# Designing a minibinder for a bacterial Clan AA aspartic protease

The target is a bacterial Clan AA aspartic protease.

Target sequence: MGLIRAELELVSSGDVELARKGYISKEEIKKENVTALVDSGAYMMCINQHIQNQLDLMVIGSNEAELADGTMTKLDIVGPLIINFKNRTTSCNAMVLPGKSEVLLGAIPMGDMDVVLVPRLQTIDVNPDSPYMPKKSLK

Starting binder sequence: NDDDETDEERDRFLRKFLRVMENNPDFRDLMYRLMGVPRPITLERLRAAYRKHKSWFRRLRRWVLSQ

Computed backbone of the complex, before any changes:
């Protein structure tokens, strides 16, 4: 089974609201294009500290996490974060992994966007049973 | 942004920020929702948020100071 990755646009949901209200300009909305590892075993969206430094999402909480060596660490929960994939969009919170750890597309945002794995191609795509779901406008 | 901002310059801005929140209900409601900090917001709580999110507050600076 090969690894599957998705090209995502990540956008600060709070910045979109600030821009809509005129408190910041549209050019100041923080966005990042990322390649995320599809990881259905991770329920929550995961970004890394490098991406969080670019998006500057508000820290809204934290979780304890067990690292591979068995040690416990506290990881920030940030958001809200808009995820755009093809013609699908969703908003969710994200856990911040250390450093430049690989960004993970978790099961919750995958479900919200109604995407499927395409086993033959080892890719991720929109669910063909609902191809016309409208893309959320950021204007 | 790690410029040469003094504690006094920071606090002056944050006190203005707080006054703008007091005088602008739509802005205040949005700040509480986005920052996720406990109510009522105080200068101390704003300082803590500022230390974590300097870029975010700096992007709001132009609008806040114009109020």
């Amino acid at each position: 089974m090969g690894l599957i990755r998705a090209e995502l646009e990540l956008v600060s949901s709070g910045d979109v609201e600030l821009a809509r209200k005129g408190y910041i300009s549209k050019e100041e909305i923080k966005k990042e294009n990322v390649t995320a590892l599809v990881d259905s075993g991770a329920y929550m969206m995961c970004i890394n500290q490098h991406i969080q430094n670019q998006l500057d999402l508000m820290v809204i909480g934290s979780n304890e996490a067990e690292l591979a060596d068995g040690t416990m660490t506290k990881l920030d929960i940030v958001g809200p974060l808009i995820i755009n994939f093809k013609n699908r969009t969703t908003s969710c919170n994200a856990m911040v992994l250390p450093g430049k750890s690989e960004v993970l597309l978790g099961a919750i945002p995958m479900g919200d966007m109604d995407v499927v794995l395409v086993p033959r191609l080892q890719t991720i795509d929109v669910n063909p049973d609902s191809p016309y779901m409208p893309k959320k406008s950021l204007k | 942004n790690d410029d040469d901002e003094t504690d006094e310059e920071r606090d002056r801005f944050l006190r203005k920020f707080l006054r703008v929140m007091e005088n602008n209900p739509d802005f205040r409601d949005l700040m509480y929702r986005l920052m996720g900090v406990p109510r009522p917001i105080t200068l101390e709580r704003l300082r803590a948020a500022y230390r974590k999110h300097k870029s975010w507050f700096r992007r709001l600076r132009r609008w806040v100071l114009s109020q």

Every complex described here is a computed model, and every binding outcome is a prediction rather than a measurement.

## Design 1: L34->N

With L34->N in the binder's second helix, predicted binding is weaker than for the starting sequence, which serves as the first reference. Leucine rests against target G14 and L18, whereas asparagine only grazes G14, E17 and M58. A polar amide is probably a poor substitute for hydrocarbon on this nonpolar patch.

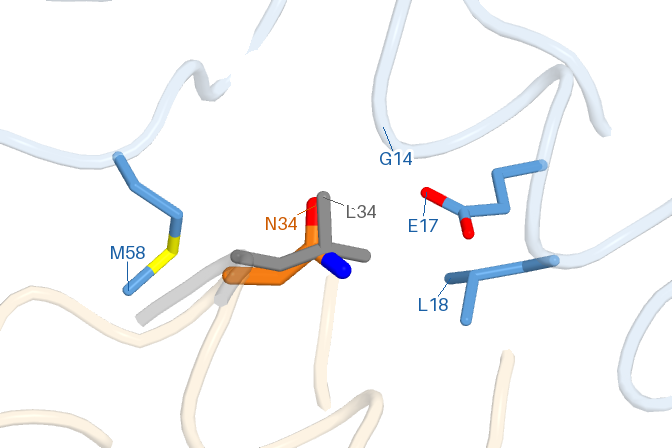
L34->N beside target G14, E17, L18 and M58, with the old side chain in gray, the new one in orange and target residues in blue. Throughout, dashed lines are the polar contacts of just the one model drawn; the text goes by what most predictions agree on, which may be fewer bonds.

## Design 2: F27->Y

F27->Y, also in helix 2, is predicted to be severely damaging. Phenylalanine lies against target Y23, with a backbone hydrogen bond linking the two residues. The variant cannot be placed reliably on the target, so whether the added hydroxyl is too bulky or too polar remains open.

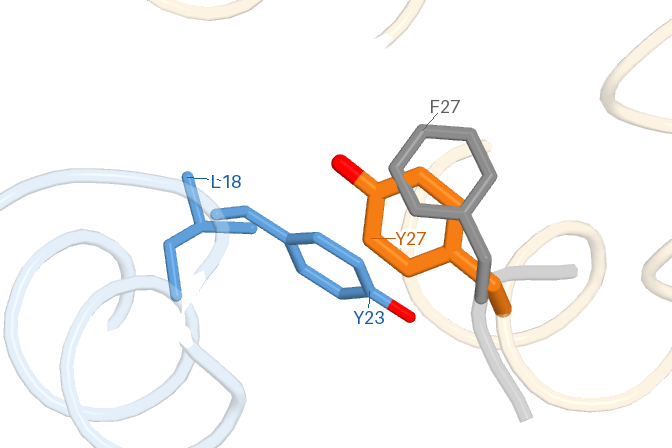
F27->Y with target L18 and Y23.

## Design 3: L60->W

The modelled interaction gets much weaker with L60->W in binder helix 4. Leucine nestles among target L18, Y23 and I24. No dependable binding arrangement emerges for tryptophan, whose large, rigid ring may not fit this space.

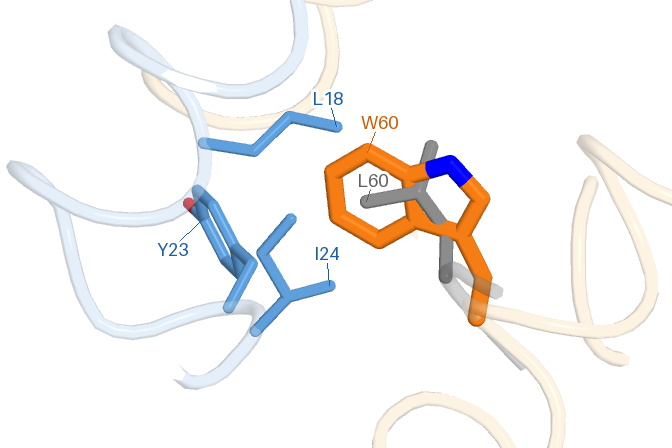
L60->W with target L18, Y23 and I24.

## Design 4: L60->E

L60->E is computed to be highly unfavorable, and the binder's placement is again uncertain. Glutamate would bring a charge to the largely nonpolar surface of target L18, Y23 and I24. Together, the two mutations suggest that this site needs both hydrophobicity and moderate size.

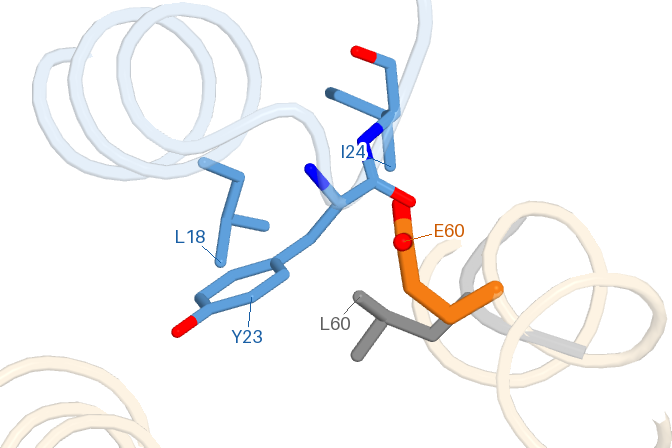
L60->E laid onto the reference pose, with target L18, Y23 and I24.

## Design 5: R59->K

R59->K, in helix 4, leaves predicted binding about the same. Lysine retains the salt bridge to target D15 but loses arginine's contacts with E28, including a hydrogen bond to its backbone. It also avoids a close approach to the positively charged target K30, while binder S55 gains a hydrogen bond to target D56. These changes may offset one another, and the reference keeps arginine.

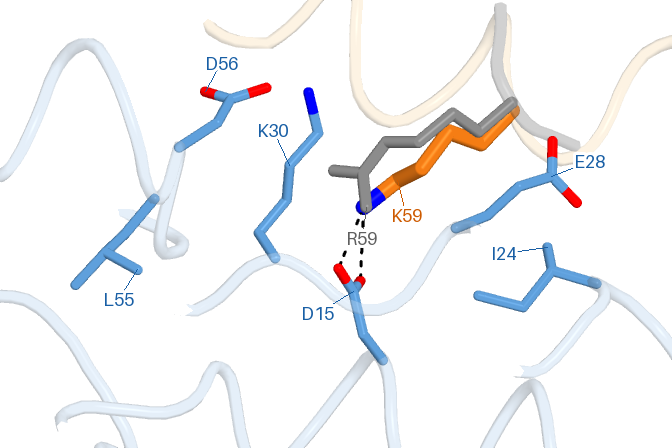
R59->K with target D15, E28, K30 and D56.

## Design 6: F27->Q

Predicted binding is far weaker with F27->Q. Glutamine has no aromatic ring to lay against target Y23, and the model finds no convincing arrangement for the complex. Loss of that nonpolar face is a plausible cause, although the tyrosine result shows that a ring alone is not enough.

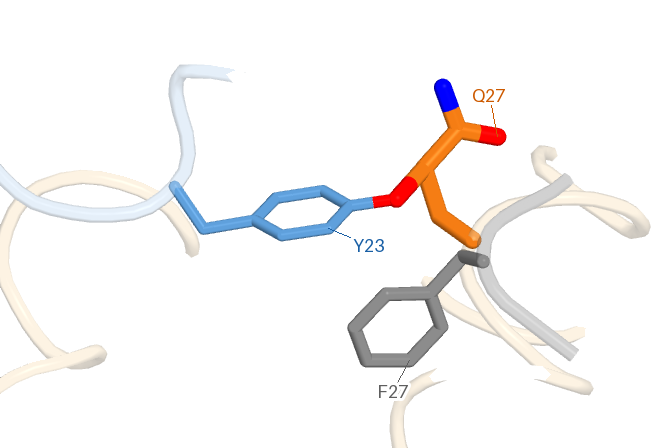
F27->Q with target Y23.

## Design 7: A49->L

A49->L, in binder helix 3, is predicted to be advantageous. Alanine makes no persistent contact with the target, while leucine just reaches target M58. So light a touch does not fully explain the gain; leucine may also support the binder's own fold. This design becomes the reference.

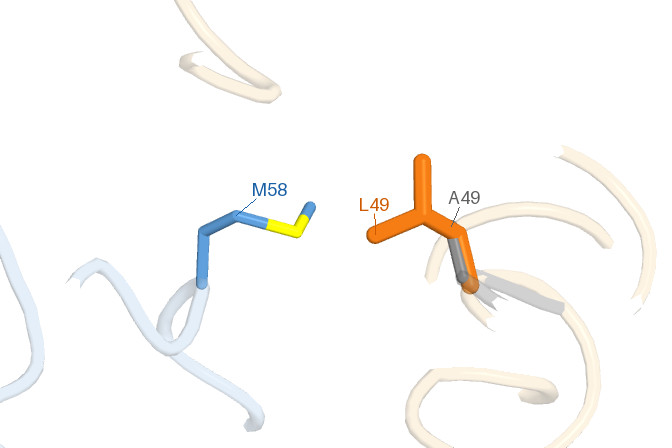
A49->L with target M58.

## Design 8: R59->K with L49 in place

On the new reference, R59->K is predicted to be tolerated. Arginine here forms salt bridges with target D15 and D56. Lysine keeps only the one to D15 and leans against target I24 and E28, as binder S55 again finds a hydrogen bond to D56. Positive charge seems to matter more than the exact side chain. The mutation is not carried forward.

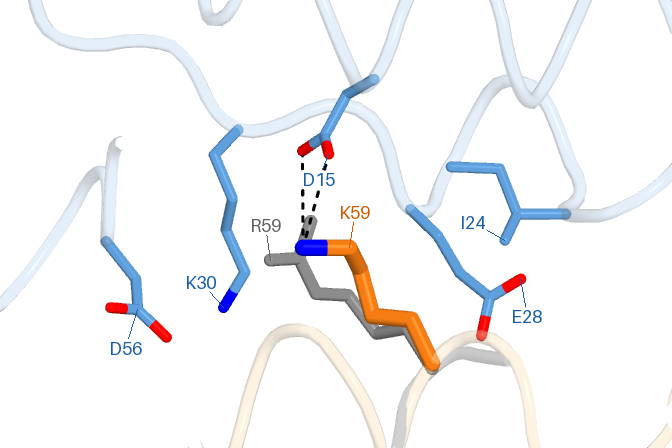
R59->K with target D15, I24, E28 and D56.

## Design 9: F27->I

With F27->I, the modelled interaction gets much weaker, and no trustworthy pose is found. Isoleucine is hydrophobic, but its branched side chain cannot reproduce the flat face that phenylalanine offers target Y23. All three replacements point to a need for phenylalanine's particular combination of shape and nonpolar character.

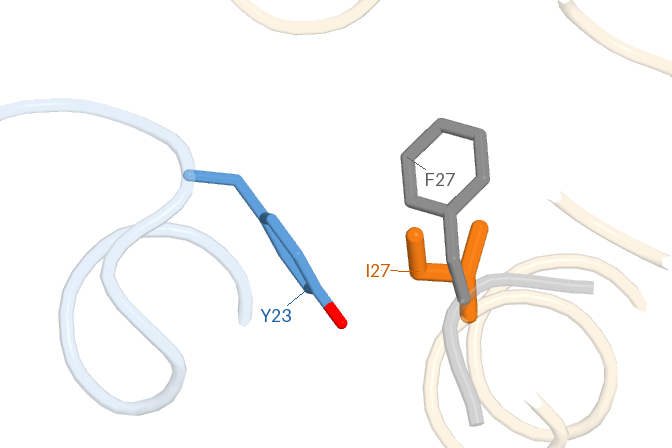
F27->I with target Y23.

## Design 10: R33->E

Reversing a charge in helix 2 with R33->E has little effect on predicted binding. The salt bridge to target E17 disappears, and glutamate finds no lasting partner. Ion pairs exposed to water often contribute little, which may be the case here. The reference is unchanged.

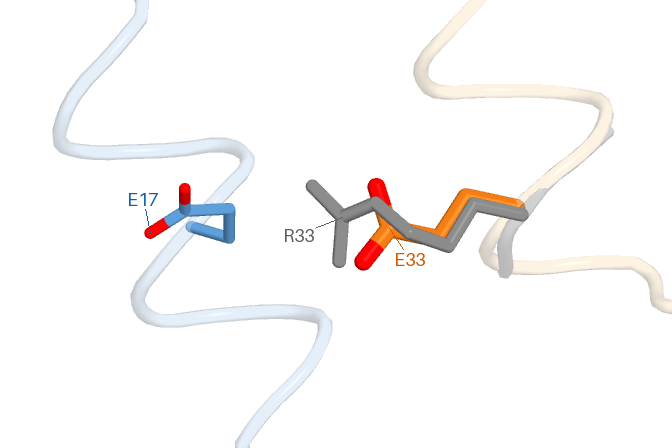
R33->E with target E17.

## Design 11: W56->L

W56->L, in binder helix 4, is computed to be roughly neutral. Tryptophan covers target L18 and M58 and has a backbone hydrogen bond with target D56; leucine merely brushes L18. Binder H53, R59 and L60 also lose contacts with target M58, D56 and L18, respectively. The contacts do not explain why these losses cost so little. Tryptophan stays.

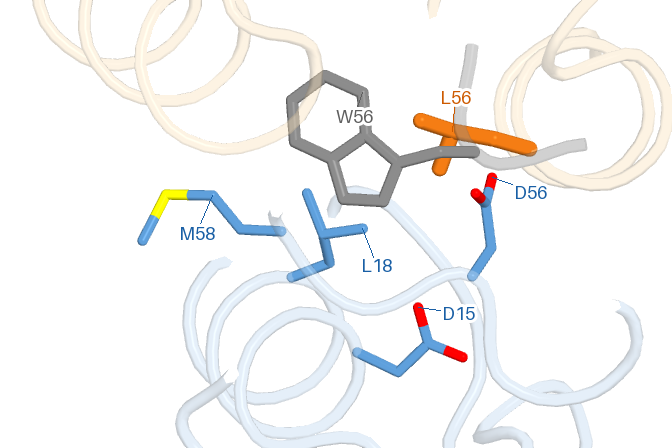
W56->L with target L18, D56 and M58.

## Design 12: L30->F

Predicted binding is weaker with L30->F in helix 2. Phenylalanine keeps leucine's contacts with target E17, L18 and Y23 and adds K21, while binder H53 settles against target D56. However, binder L34 leaves target G14, and binder R59 loses its salt bridge to D56. The larger ring may widen its own footprint at the expense of the overall fit.

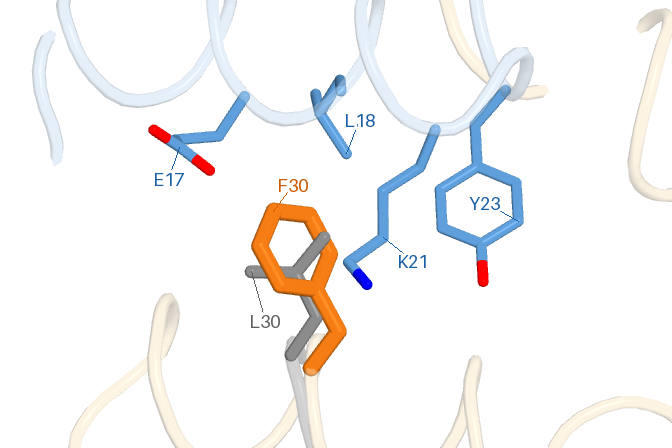
L30->F with target E17, L18, K21 and Y23.

## Design 13: R33->H

R33->H is predicted to be tolerated. Histidine, shorter and usually uncharged, only skims target E17 where arginine forms a salt bridge. Like the glutamate result, this suggests that the ion pair is dispensable. With no gain, the reference retains R33.

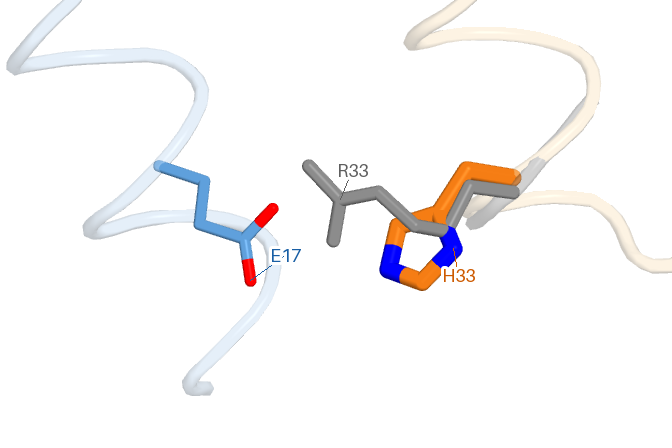
R33->H with target E17.

## Design 14: H53->N

The modelled interaction gets stronger with H53->N, in the loop before binder helix 4. Asparagine gives up histidine's hydrogen bond to target D56, keeps the M58 contact and the hydrogen bond to the backbone of V59, and now also fits against V59.

Binder S55 and R59 gain hydrogen bonds to target D56, the latter to its backbone. Meanwhile, R59 leaves target E28, and binder W56 leaves target L18. The smaller side chain may let this region settle more closely around target residues 56 to 59. This design, carrying L49 and N53, becomes the reference.

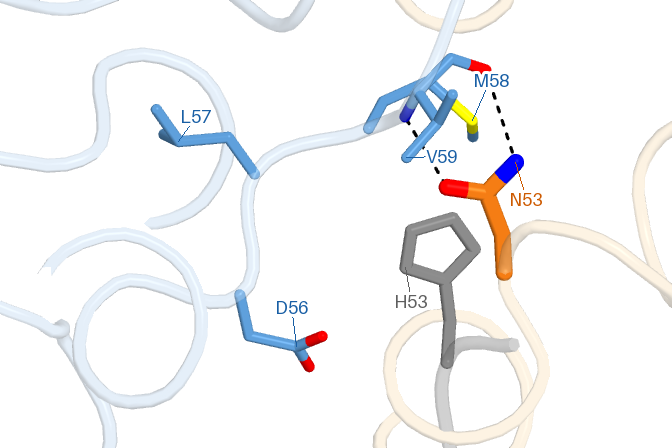
H53->N with target D56, M58 and V59.

## Design 15: M35->H

M35->H, in helix 2, is computed to be unfavorable. Methionine lightly touches target M58 and I60, and histidine keeps only a faint contact with I60. A flexible, nonpolar chain probably suits these hydrophobic neighbors better than a polar ring, though the contact change is small.

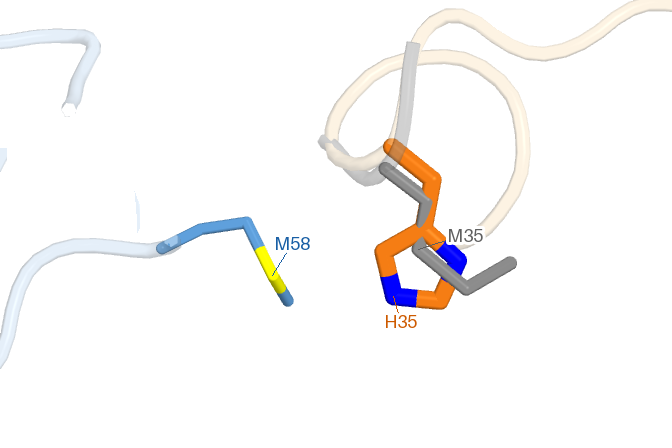
M35->H with target M58.

## Design 16: R59->D

R59->D is predicted to be damaging. Aspartate forms a salt bridge with target K30, but forfeits arginine's bridges to target D15 and D56 and puts a negative charge next to D56. Since lysine is tolerated in earlier designs, the nearby acidic residues appear to call for a positive partner.

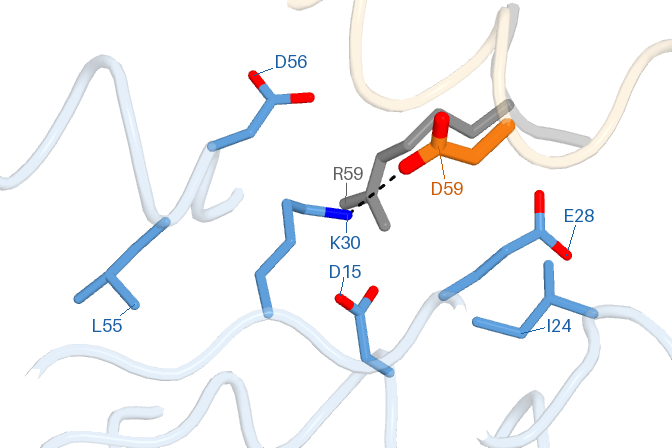
R59->D with target D15, K30 and D56.

## Design 17: L65->E

Near the end of helix 4, L65->E leaves predicted binding essentially unchanged. Neither side chain engages the target consistently, which probably explains why the swap is tolerated here and not at binder L60. The mutation is not retained.

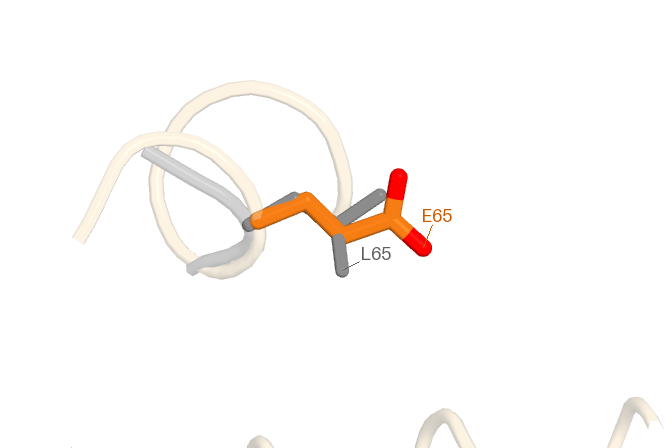
L65->E, with no target residue close enough to be drawn.

## Design 18: G36->N

The modelled interaction holds steady with G36->N, in the loop after helix 2. Asparagine reaches target I60, which glycine does not, and binder M35 sits more firmly against target M58. Any benefit may be offset by the loss of glycine's backbone freedom. The reference keeps G36.

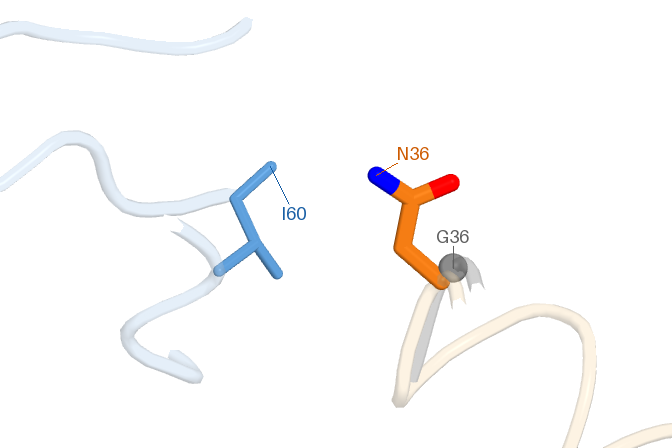
G36->N with target I60.

## Design 19: L34->V

L34->V is predicted to be severely damaging. Valine contacts target M58 instead of leucine's partners, G14 and L18. Binder R59 also shifts, losing its hold on target D56 and hydrogen bonding to the backbone of E28. Asparagine likewise loses the L18 contact, so leucine's reach seems to matter along with its hydrophobicity.

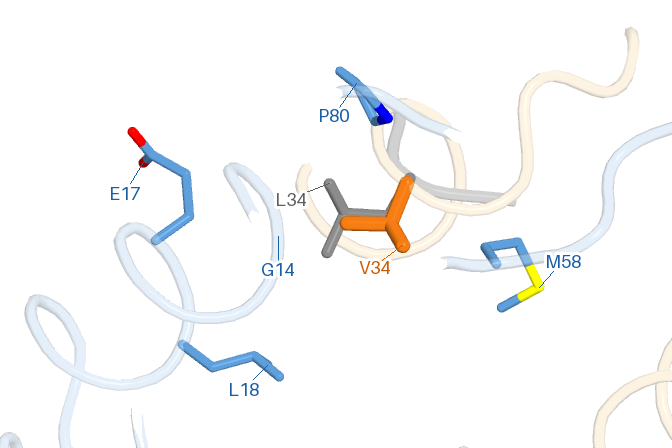
L34->V with target G14, L18 and M58.

## The final design

Design 14 is the best overall, combining A49->L and H53->N. Its predicted binding is much stronger than that of the starting binder, and its interface is modelled with confidence.

Final binder sequence: NDDDETDEERDRFLRKFLRVMENNPDFRDLMYRLMGVPRPITLERLRALYRKNKSWFRRLRRWVLSQ

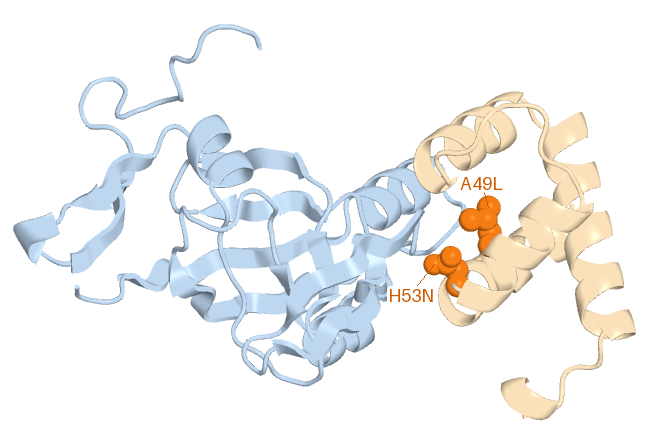
The final complex, with the target in pale blue, the binder in pale orange and the side chains that differ from the start as orange spheres.

## What this target wants from a binder

The predictions favor a closely fitted hydrophobic group around target L18 and Y23, supplied by binder F27, L30, L34 and L60. Position 27 prefers phenylalanine, and the other three prefer leucine to every alternative tried. Binder W63 also lies against Y23 but is untested.

Around target D56, M58 and V59, the predictions favor leucine at binder position 49, the small amide of asparagine at 53, and methionine over histidine at 35. Position 59 does best with a positive side chain facing target D15 and D56. The final model also has untested salt bridges from binder D26 to target K21 and from binder K52 to target D76.

Binder positions 33, 36, 56 and 65 accept the substitutions tried with little predicted change, so a visible contact is not necessarily an essential one. The changes to avoid, according to the models, are extra bulk at 30 or 60, shorter side chains at 34, polar or charged groups in the hydrophobic cluster, and a negative charge at 59.